Changes to a minibinder against the bacterial ribonuclease P protein component

The target is the protein component of bacterial ribonuclease P: MSQRNTFPKKLRLHNTRAIREVFEHGVYQSLGPIGVKYKMAEAKSSRFSISVKKKVGNAPCRNQIKRFIREAVRQERMYLNHAFDICFFVTNPPKYKLESAKVRHQVRRLFNDLNLEPIK

The starting binder was: SKKRSEAMELFFKLAEFLSKNNAKTPQKLVQKTLRMFLRGKEGVLERARKVRENFEKHYAGKISKETAEKILALFEELEKAIEEYEKSQ

Computed backbone of the complex, before any changes:
């Protein structure tokens, strides 16, 4: 496995029951072509999952999208000072090319808004 | 702030409780109000009150009285927390 193709184990939300709770009961928000569902968790720290459907593109395309999201999370999760379970998903091909800087900016805004003292 | 955190926690608690009781339309309205709150939009308190009134009018009668009363109490707690936060700004 190449470096940074997956979240470190402590950041992974991979429990099927926990993921279902997020999708059934979580808050939805759009980050452009990336959908996000999230809820507060009782865990020590925030946990993350990423799902990119096969119809979005070929494997290199899907892996690039996953990489953009993972890097954004790693760089911006310091703004989360309450534990959340957060599921990122891309279901349909984006209508325009995703850019890493834009994905990072959108993730930062979401995480900052969820912070107890957001920076505005 | 502590007041912002308290309101935020009540938003998530209420949205989750509505979801678990199959009150999908009130859940969606609460989630939209939460997104307004997170973004710092004006009018959040007024919107929350309208969502509670909509719940009372259209949904409270479709579930047990006990559950409806719990939901209404959560709305009232949320509205107080939003008001306290807005006053502290």
């Amino acid at each position: 496995m190449s470096q940074r193709n997956t979240f470190p184990k402590k950041l992974r939300l991979h429990n099927t029951r926990a993921i279902r709770e997020v999708f059934e009961h979580g808050v939805y928000q759009s980050l452009g072509p990336i959908g996000v569902k999230y809820k507060m968790a009782e865990a020590k720290s925030s946990r993350f999952s990423i799902s990119v459907k096969k119809k979005v593109g070929n494997a290199p395309c899907r892996n690039q999208i996953k990489r953009f999201i993972r890097e954004a999370v790693r760089q911006e999760r310091m703004y989360l000072n309450h534990a959340f379970d957060i599921c990122f998903f891309v279901t349909n091909p984006p209508k325009y090319k995703l850019e890493s800087a834009k994905v990072r900016h959108q993730v930062r805004r979401l995480f900052n808004d969820l912070n107890l003292e957001p920076i505005k | 702030s502590k007041k912002r955190s308290e309101a935020m926690e009540l938003f998530f608690k209420l949205a989750e409780f509505l979801s678990k009781n199959n009150a999908k339309t009130p859940q969606k309205l609460v989630q939209k109000t939460l997104r307004m709150f997170l973004r710092g939009k004006e009018g959040v308190l007024e919107r929350a009150r309208k969502v509670r009134e909509n719940f009372e009018k259209h949904y409270a009668g479709k579930i047990s009285k006990e559950t409806a009363e719990k939901i209404l109490a959560l709305f009232e707690e949320l509205e107080k927390a939003i008001e306290e936060y807005e006053k502290s700004q």

All structures and binding outcomes here were computed rather than measured.

The first mutant had valine in place of Phe12, aspartate in place of Glu16 and tyrosine in place of Gln31. Binder Phe12 had nestled among target Val27, Tyr38, Lys39, Met40 and Phe84, Glu16 had salt-bridged target Lys39, and Gln31 had touched target Gly26 and Val27. This was predicted to be a far poorer binder than the start. No reliable complex emerged, leaving the cause open.

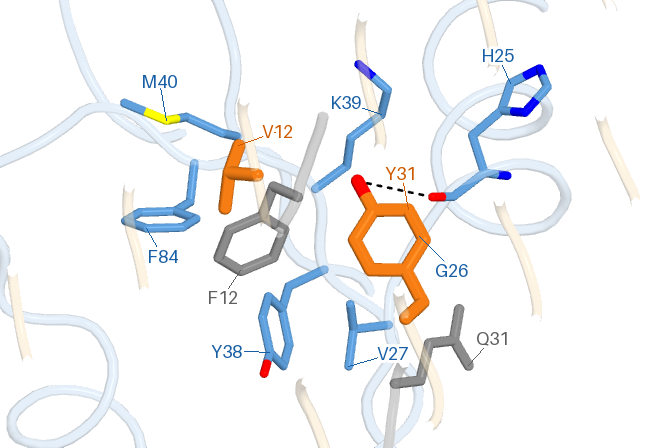
Valine in place of Phe12 and tyrosine in place of Gln31 (old side chains gray, new orange), with target Val27, Tyr38 and Phe84 in blue. The close-ups each come from a single predicted structure, whose polar contacts are dashed; a bond that most other predictions lack is treated as absent in the text.

Next came phenylalanine in place of Arg4, which had hydrogen-bonded to the backbone of target Asp113 and Asn115. Bearing this change, the binder was predicted to bind much less strongly than the start. The ring lay against target Glu117 and Pro118, and binder Ser1 and Gln31 also lost hydrogen bonds. Packing probably could not replace arginine's polar contacts.

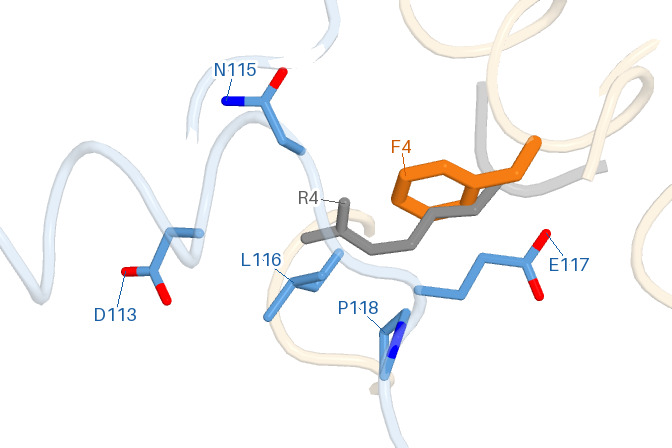
Phenylalanine in place of Arg4, with target Asp113, Asn115 and Pro118.

The third mutant had histidine in place of Arg4, isoleucine in place of Ser5, methionine in place of Glu9 and histidine in place of Lys20. The latter three had touched target Leu116, Met40 and His25, respectively. Its predicted affinity trailed the start's by far. Positions 9 and 20 kept their partners while 4 and 5 lost theirs, suggesting that the binder's N-terminal end had loosened.

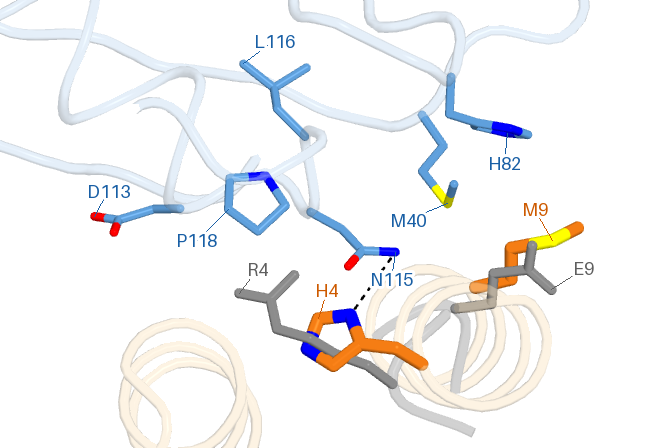
Histidine in place of Arg4 and methionine in place of Glu9, with target Met40 and Asp113.

The fourth had proline in place of Lys3, leucine in place of Phe12, glycine in place of Ser19 and arginine in place of Lys20. Lys3 had lacked a steady partner, while Ser19 had hydrogen-bonded to target Glu24 and His25. Judged against the start, these changes greatly diminished predicted binding. Leu12 reached only target Met40 and Phe84, and Arg20 paired with target Glu21 but neared the positive Lys39. Repulsion, lost contacts or a proline-disturbed helix could each have contributed.

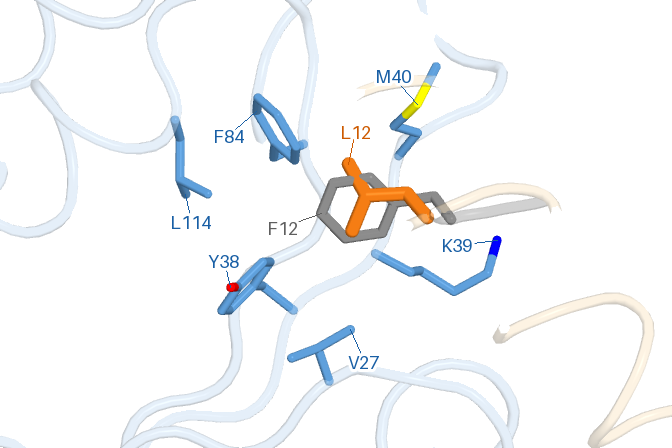
Leucine in place of Phe12, with target Val27, Met40 and Phe84.

Another mutant had glycine in place of Met8, leucine in place of Gln31 and isoleucine in place of Leu38. Met8 had touched target Met40 and Leu114, and Leu38 target Asp113 and Leu114. The modelled interaction lost much strength against the start. The binder had no dependable placement, perhaps partly because glycine removes packing and weakens helices.

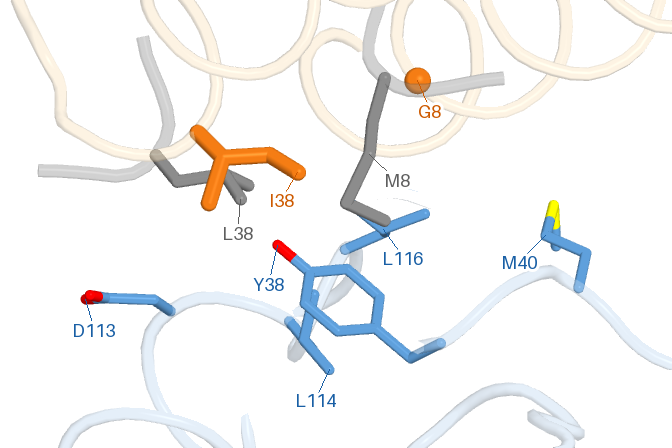
Isoleucine in place of Leu38 and glycine in place of Met8, with target Met40 and Leu114.

The sixth had valine in place of Glu16, histidine in place of Arg35 and aspartate in place of Leu38. Arg35 had hydrogen-bonded to the backbone of target Tyr28. In simulations, this mutant bound far less favorably than the start. Its position was uncertain, though Asp38 might have repelled target Asp113.

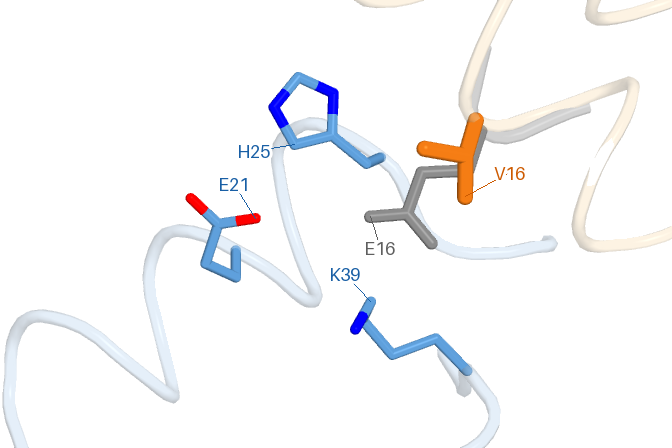
Valine in place of Glu16, laid onto the earlier pose, with target Glu21, His25 and Lys39.

Then came tyrosine in place of Arg4, leucine in place of Glu16, tyrosine in place of Leu34 and isoleucine in place of Leu38. Leu34 had rested on target Val27. The prediction was a far poorer binder than the start. No trustworthy structure resulted, but losing Arg4 had already proved costly alone.

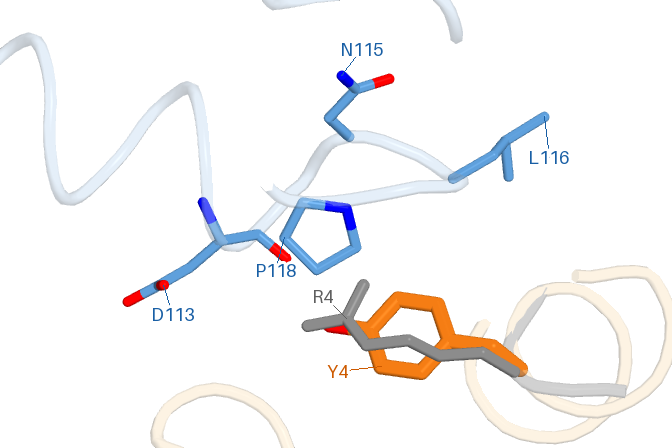
Tyrosine in place of Arg4, laid onto the earlier pose, with target Asp113 and Asn115.

The eighth mutant had arginine in place of Lys2, which had made no lasting target contact. With this change, the binder was expected to bind about as strongly as the start. Arginine kept the charge and found no partner either, and the start remained the best design so far.

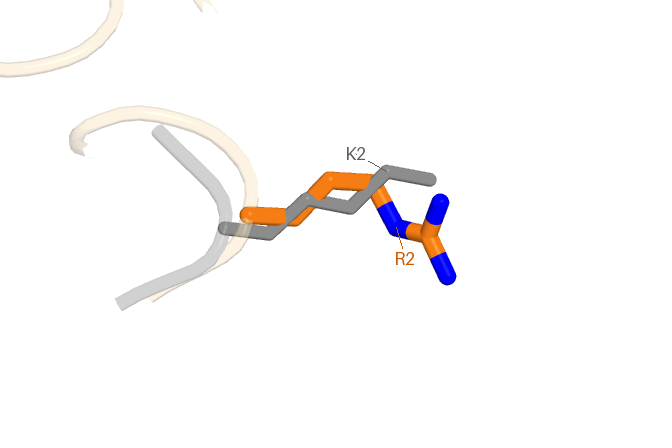
Arginine in place of Lys2, with no target residue close enough to draw.

The ninth had tyrosine in place of Gln27, aspartate in place of Leu34 and glutamine in place of Arg35. Gln27 had only grazed target Glu24, His25 and Gly26. Computed affinity fell far below the start's. There was no reliable complex to inspect, but a charge beside hydrophobic target Val27 was plausibly unfavorable.

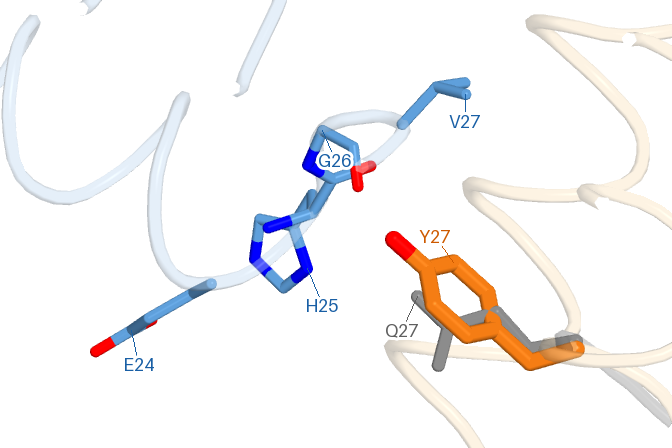
Tyrosine in place of Gln27, laid onto the earlier pose, with target Glu24, His25 and Gly26.

Next was proline in place of Ser19, the hydrogen-bonding partner of target Glu24 and His25. Relative to the start, it sharply reduced predicted binding. Proline made no steady contact, and target His25 now touched binder Glu16 instead of Lys20. Lacking a backbone NH, proline probably distorted this end of the first helix.

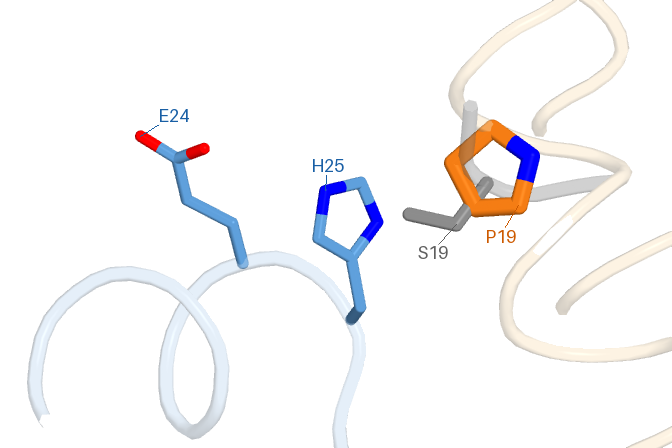
Proline in place of Ser19, with target Glu24 and His25.

The eleventh mutant had arginine in place of Lys2, tyrosine in place of Glu9 and phenylalanine in place of Leu38. Glu9 had touched only target Met40, and Leu38 target Asp113 and Leu114. The modelled interaction gained strength over the start, and all three changes were carried forward. Tyr9 spread across target Met40, His82, Leu116 and Ile119, Phe38 rested on target Asp113, and Arg2 made a backbone hydrogen bond with target Glu117. Tyrosine probably suited that largely nonpolar patch better than glutamate, although it was never tested alone.

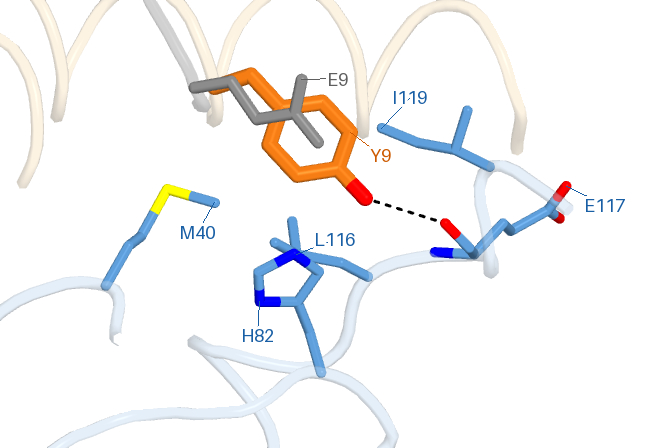
Tyrosine in place of Glu9, with target Met40, His82, Leu116 and Ile119.

That design then received aspartate in place of Ser1, arginine in place of Ser5, asparagine in place of Glu16 and aspartate in place of Ser19. Ser1 had brushed target Glu117, and Ser5 had hydrogen-bonded to its backbone. Simulated binding was far less favorable than for the best design so far. No clear arrangement emerged, but the lost Glu16 charge and new acids near target glutamates were possible causes.

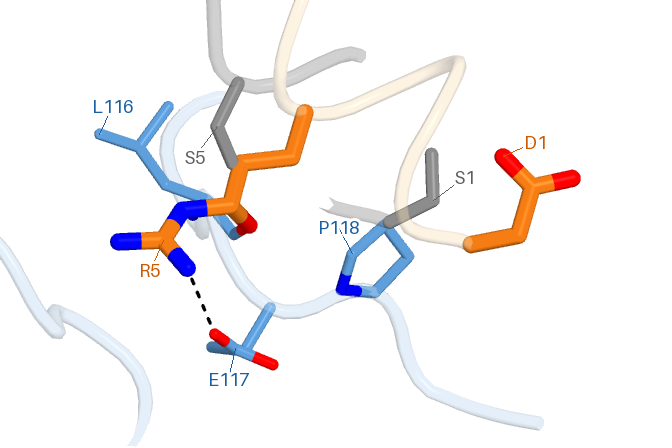
Arginine in place of Ser5 and aspartate in place of Ser1, with target Leu116 and Glu117.

The thirteenth had tyrosine in place of Met8, proline in place of Ser19, valine in place of Phe38 and alanine in place of Arg39. Met8 had touched target Leu114 and Leu116, and Arg39 had sat near target Arg109. This was predicted to be a much poorer binder than the best design so far. It could not be placed reliably, and the proline, harmful earlier by itself, was a likely contributor.

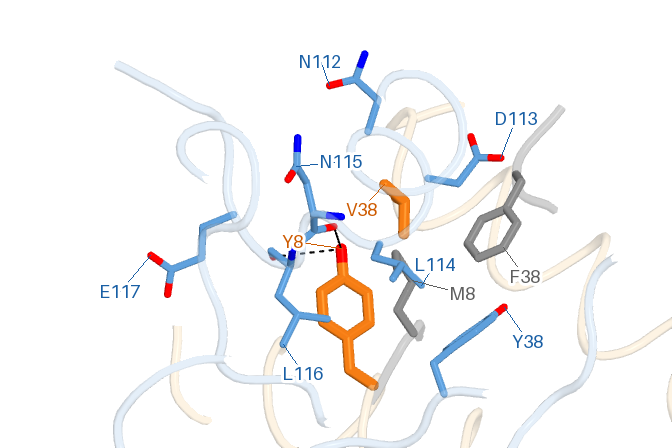
Tyrosine in place of Met8 and valine in place of Phe38, with target Asp113, Leu114 and Leu116.

The fourteenth had valine in place of Met8, leucine in place of Phe12, isoleucine in place of Phe17 and glycine in place of Ser19. Phe12 had contacted target Val27, Tyr38, Met40, Phe84 and Leu114, while Phe17 had no steady target partner. Bearing these changes, the binder was predicted to bind more strongly than the best design so far, and all four were kept. Val8 touched target Leu116, Leu12 met target Tyr38, Met40 and Phe84, and Gly19 skimmed target His25. These sparser contacts did not explain the gain. Leu12 and Gly19 had also appeared in the fourth mutant, so the accompanying changes evidently mattered.

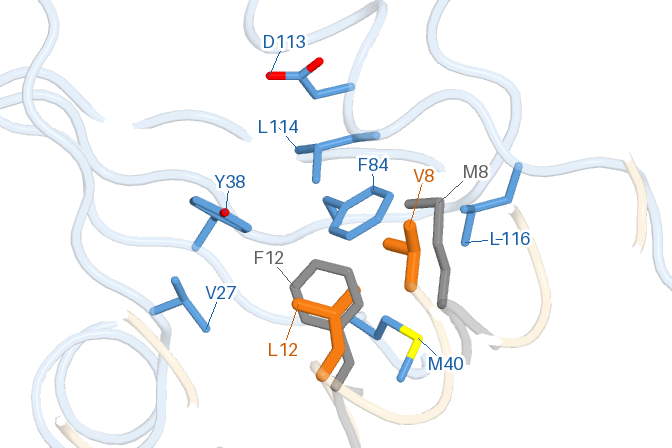
Leucine in place of Phe12 and valine in place of Met8, with target Tyr38, Phe84 and Leu116.

Next came asparagine in place of Ser5, phenylalanine in place of Tyr9, isoleucine in place of Leu34 and lysine in place of Arg35. Their target partners had included Glu117, Met40, Val27 and Tyr28, respectively. Predicted affinity trailed that of the best design so far. Phe9 and Lys35 kept their contacts, but Ile34 hardly reached target Val27, and binder positions 2 and 5 lost their hydrogen bonds to target Glu117, which may explain the decline.

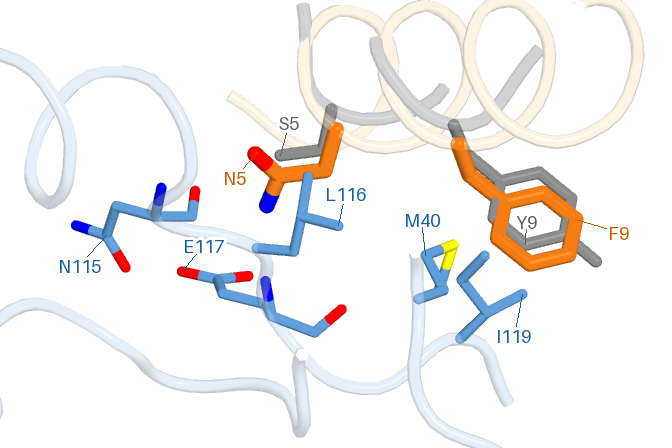
Asparagine in place of Ser5 and phenylalanine in place of Tyr9, with target Met40 and Glu117.

The sixteenth mutant had phenylalanine in place of Arg4, phenylalanine in place of Tyr9 and tryptophan in place of Leu12. Arg4 had by now been salt-bridged to target Asp113. Judged against the best design so far, the changes greatly diminished predicted binding. The complex was unresolved, but crowding by tryptophan may have compounded the loss of arginine.

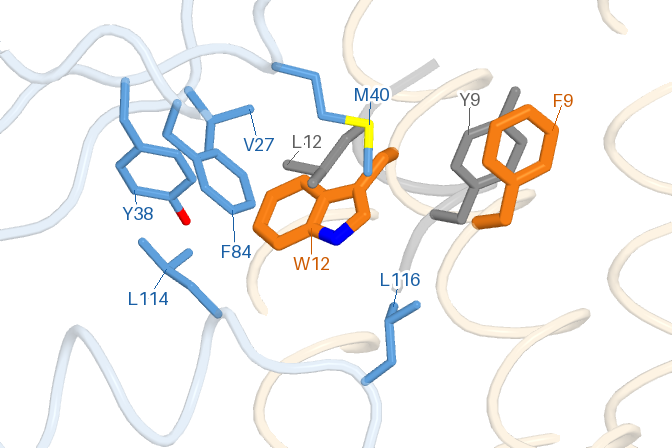
Tryptophan in place of Leu12 and phenylalanine in place of Tyr9, with target Tyr38, Met40 and Phe84.

Then came serine in place of Gln31, which had touched target Val27 and hydrogen-bonded to the backbone of target Tyr28. The modelled interaction gained strength over the best design so far, and serine was kept. It scarcely reached the target, but binder Glu16 gained a backbone hydrogen bond with target His25, and binder Arg35 settled against target Gln29. The shorter side chain may have let its neighbors seat better.

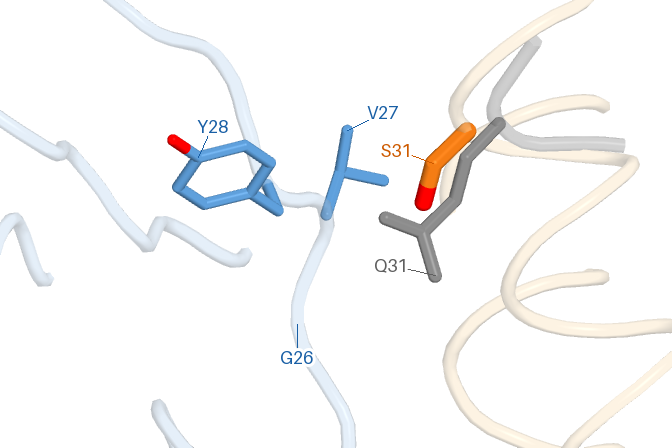
Serine in place of Gln31, with target Gly26, Val27 and Tyr28.

The eighteenth had glutamate in place of Leu12, aspartate in place of Glu16 and alanine in place of Ser31. Leu12 had sat among target Val27, Tyr38, Met40 and Phe84. In simulations, this mutant bound far less favorably than the best design so far. It found no convincing fit, possibly because burying a charge in that hydrophobic pocket is costly.

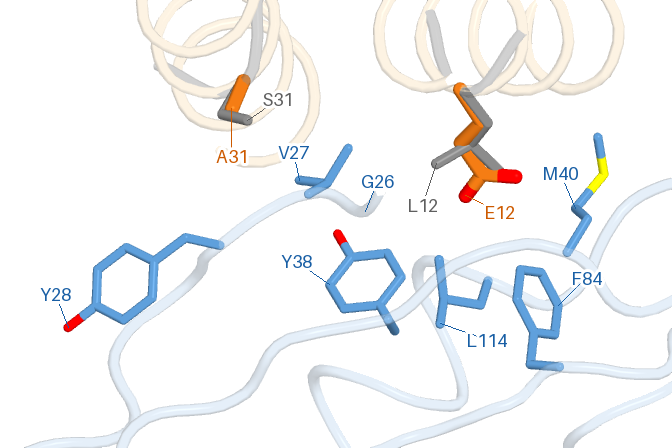
Glutamate in place of Leu12 and alanine in place of Ser31, laid onto the earlier pose, with target Val27 and Phe84.

Another mutant had alanine in place of Leu12, isoleucine in place of Lys20 and lysine in place of Arg39. Leu12 had occupied that same pocket, and Lys20 had leaned on target His25. The prediction was a far poorer binder than the best design so far. Its placement was uncertain, though alanine probably left the pocket underfilled.

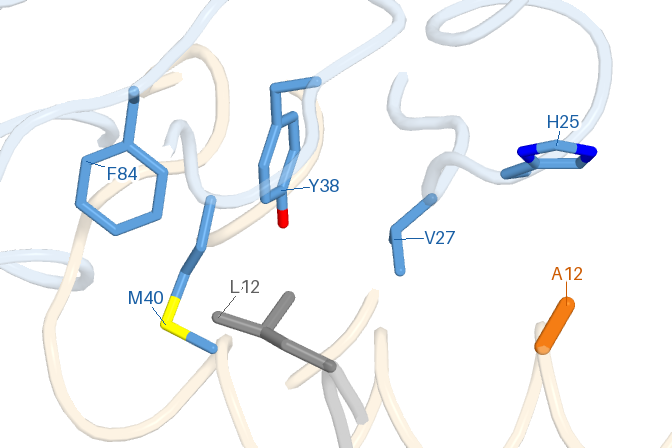
Alanine in place of Leu12, laid onto the earlier pose, with target Val27, Tyr38, Met40 and Phe84.

The best design overall was the seventeenth mutant, carrying Arg2, Val8, Tyr9, Leu12, Ile17, Gly19, Ser31 and Phe38. It had a confidently modelled interface and was predicted to bind far better than the start.

Its sequence was: SRKRSEAVYLFLKLAEILGKNNAKTPQKLVSKTLRMFFRGKEGVLERARKVRENFEKHYAGKISKETAEKILALFEELEKAIEEYEKSQ

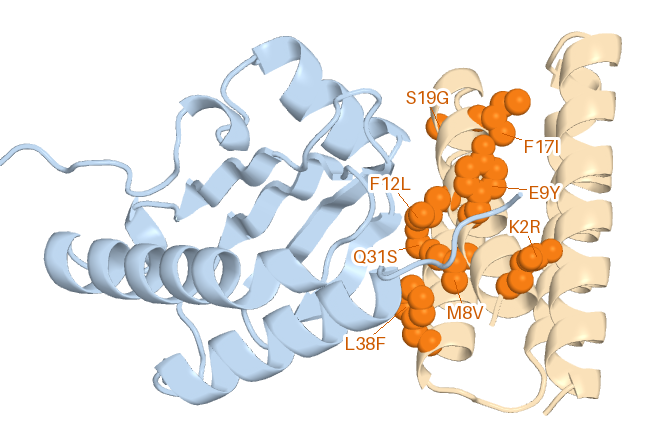
The final complex, with the target pale blue, the binder pale orange and the changed side chains as orange spheres.

For this target, the predictions favor a hydrophobic center on the binder's first helix: leucine or phenylalanine at 12 against target Val27, Tyr38, Met40 and Phe84, tyrosine at 9 on target Met40, and a nonpolar residue at 8 by target Leu116. Around it they favor polar anchors, most clearly Arg4 at target Asp113. Ser5 at target Glu117 and Glu16 at target Lys39 also look worth keeping, though neither was changed alone. On the second helix, they favor a small serine at 31, with Leu34, Arg35 and Phe38 meeting target Val27, Tyr28 and Asp113. They disfavor an aromatic residue at 4 and proline at 19 and, on the weaker evidence of combined changes, a small, charged or very bulky residue at 12 and acids at 34 or 38.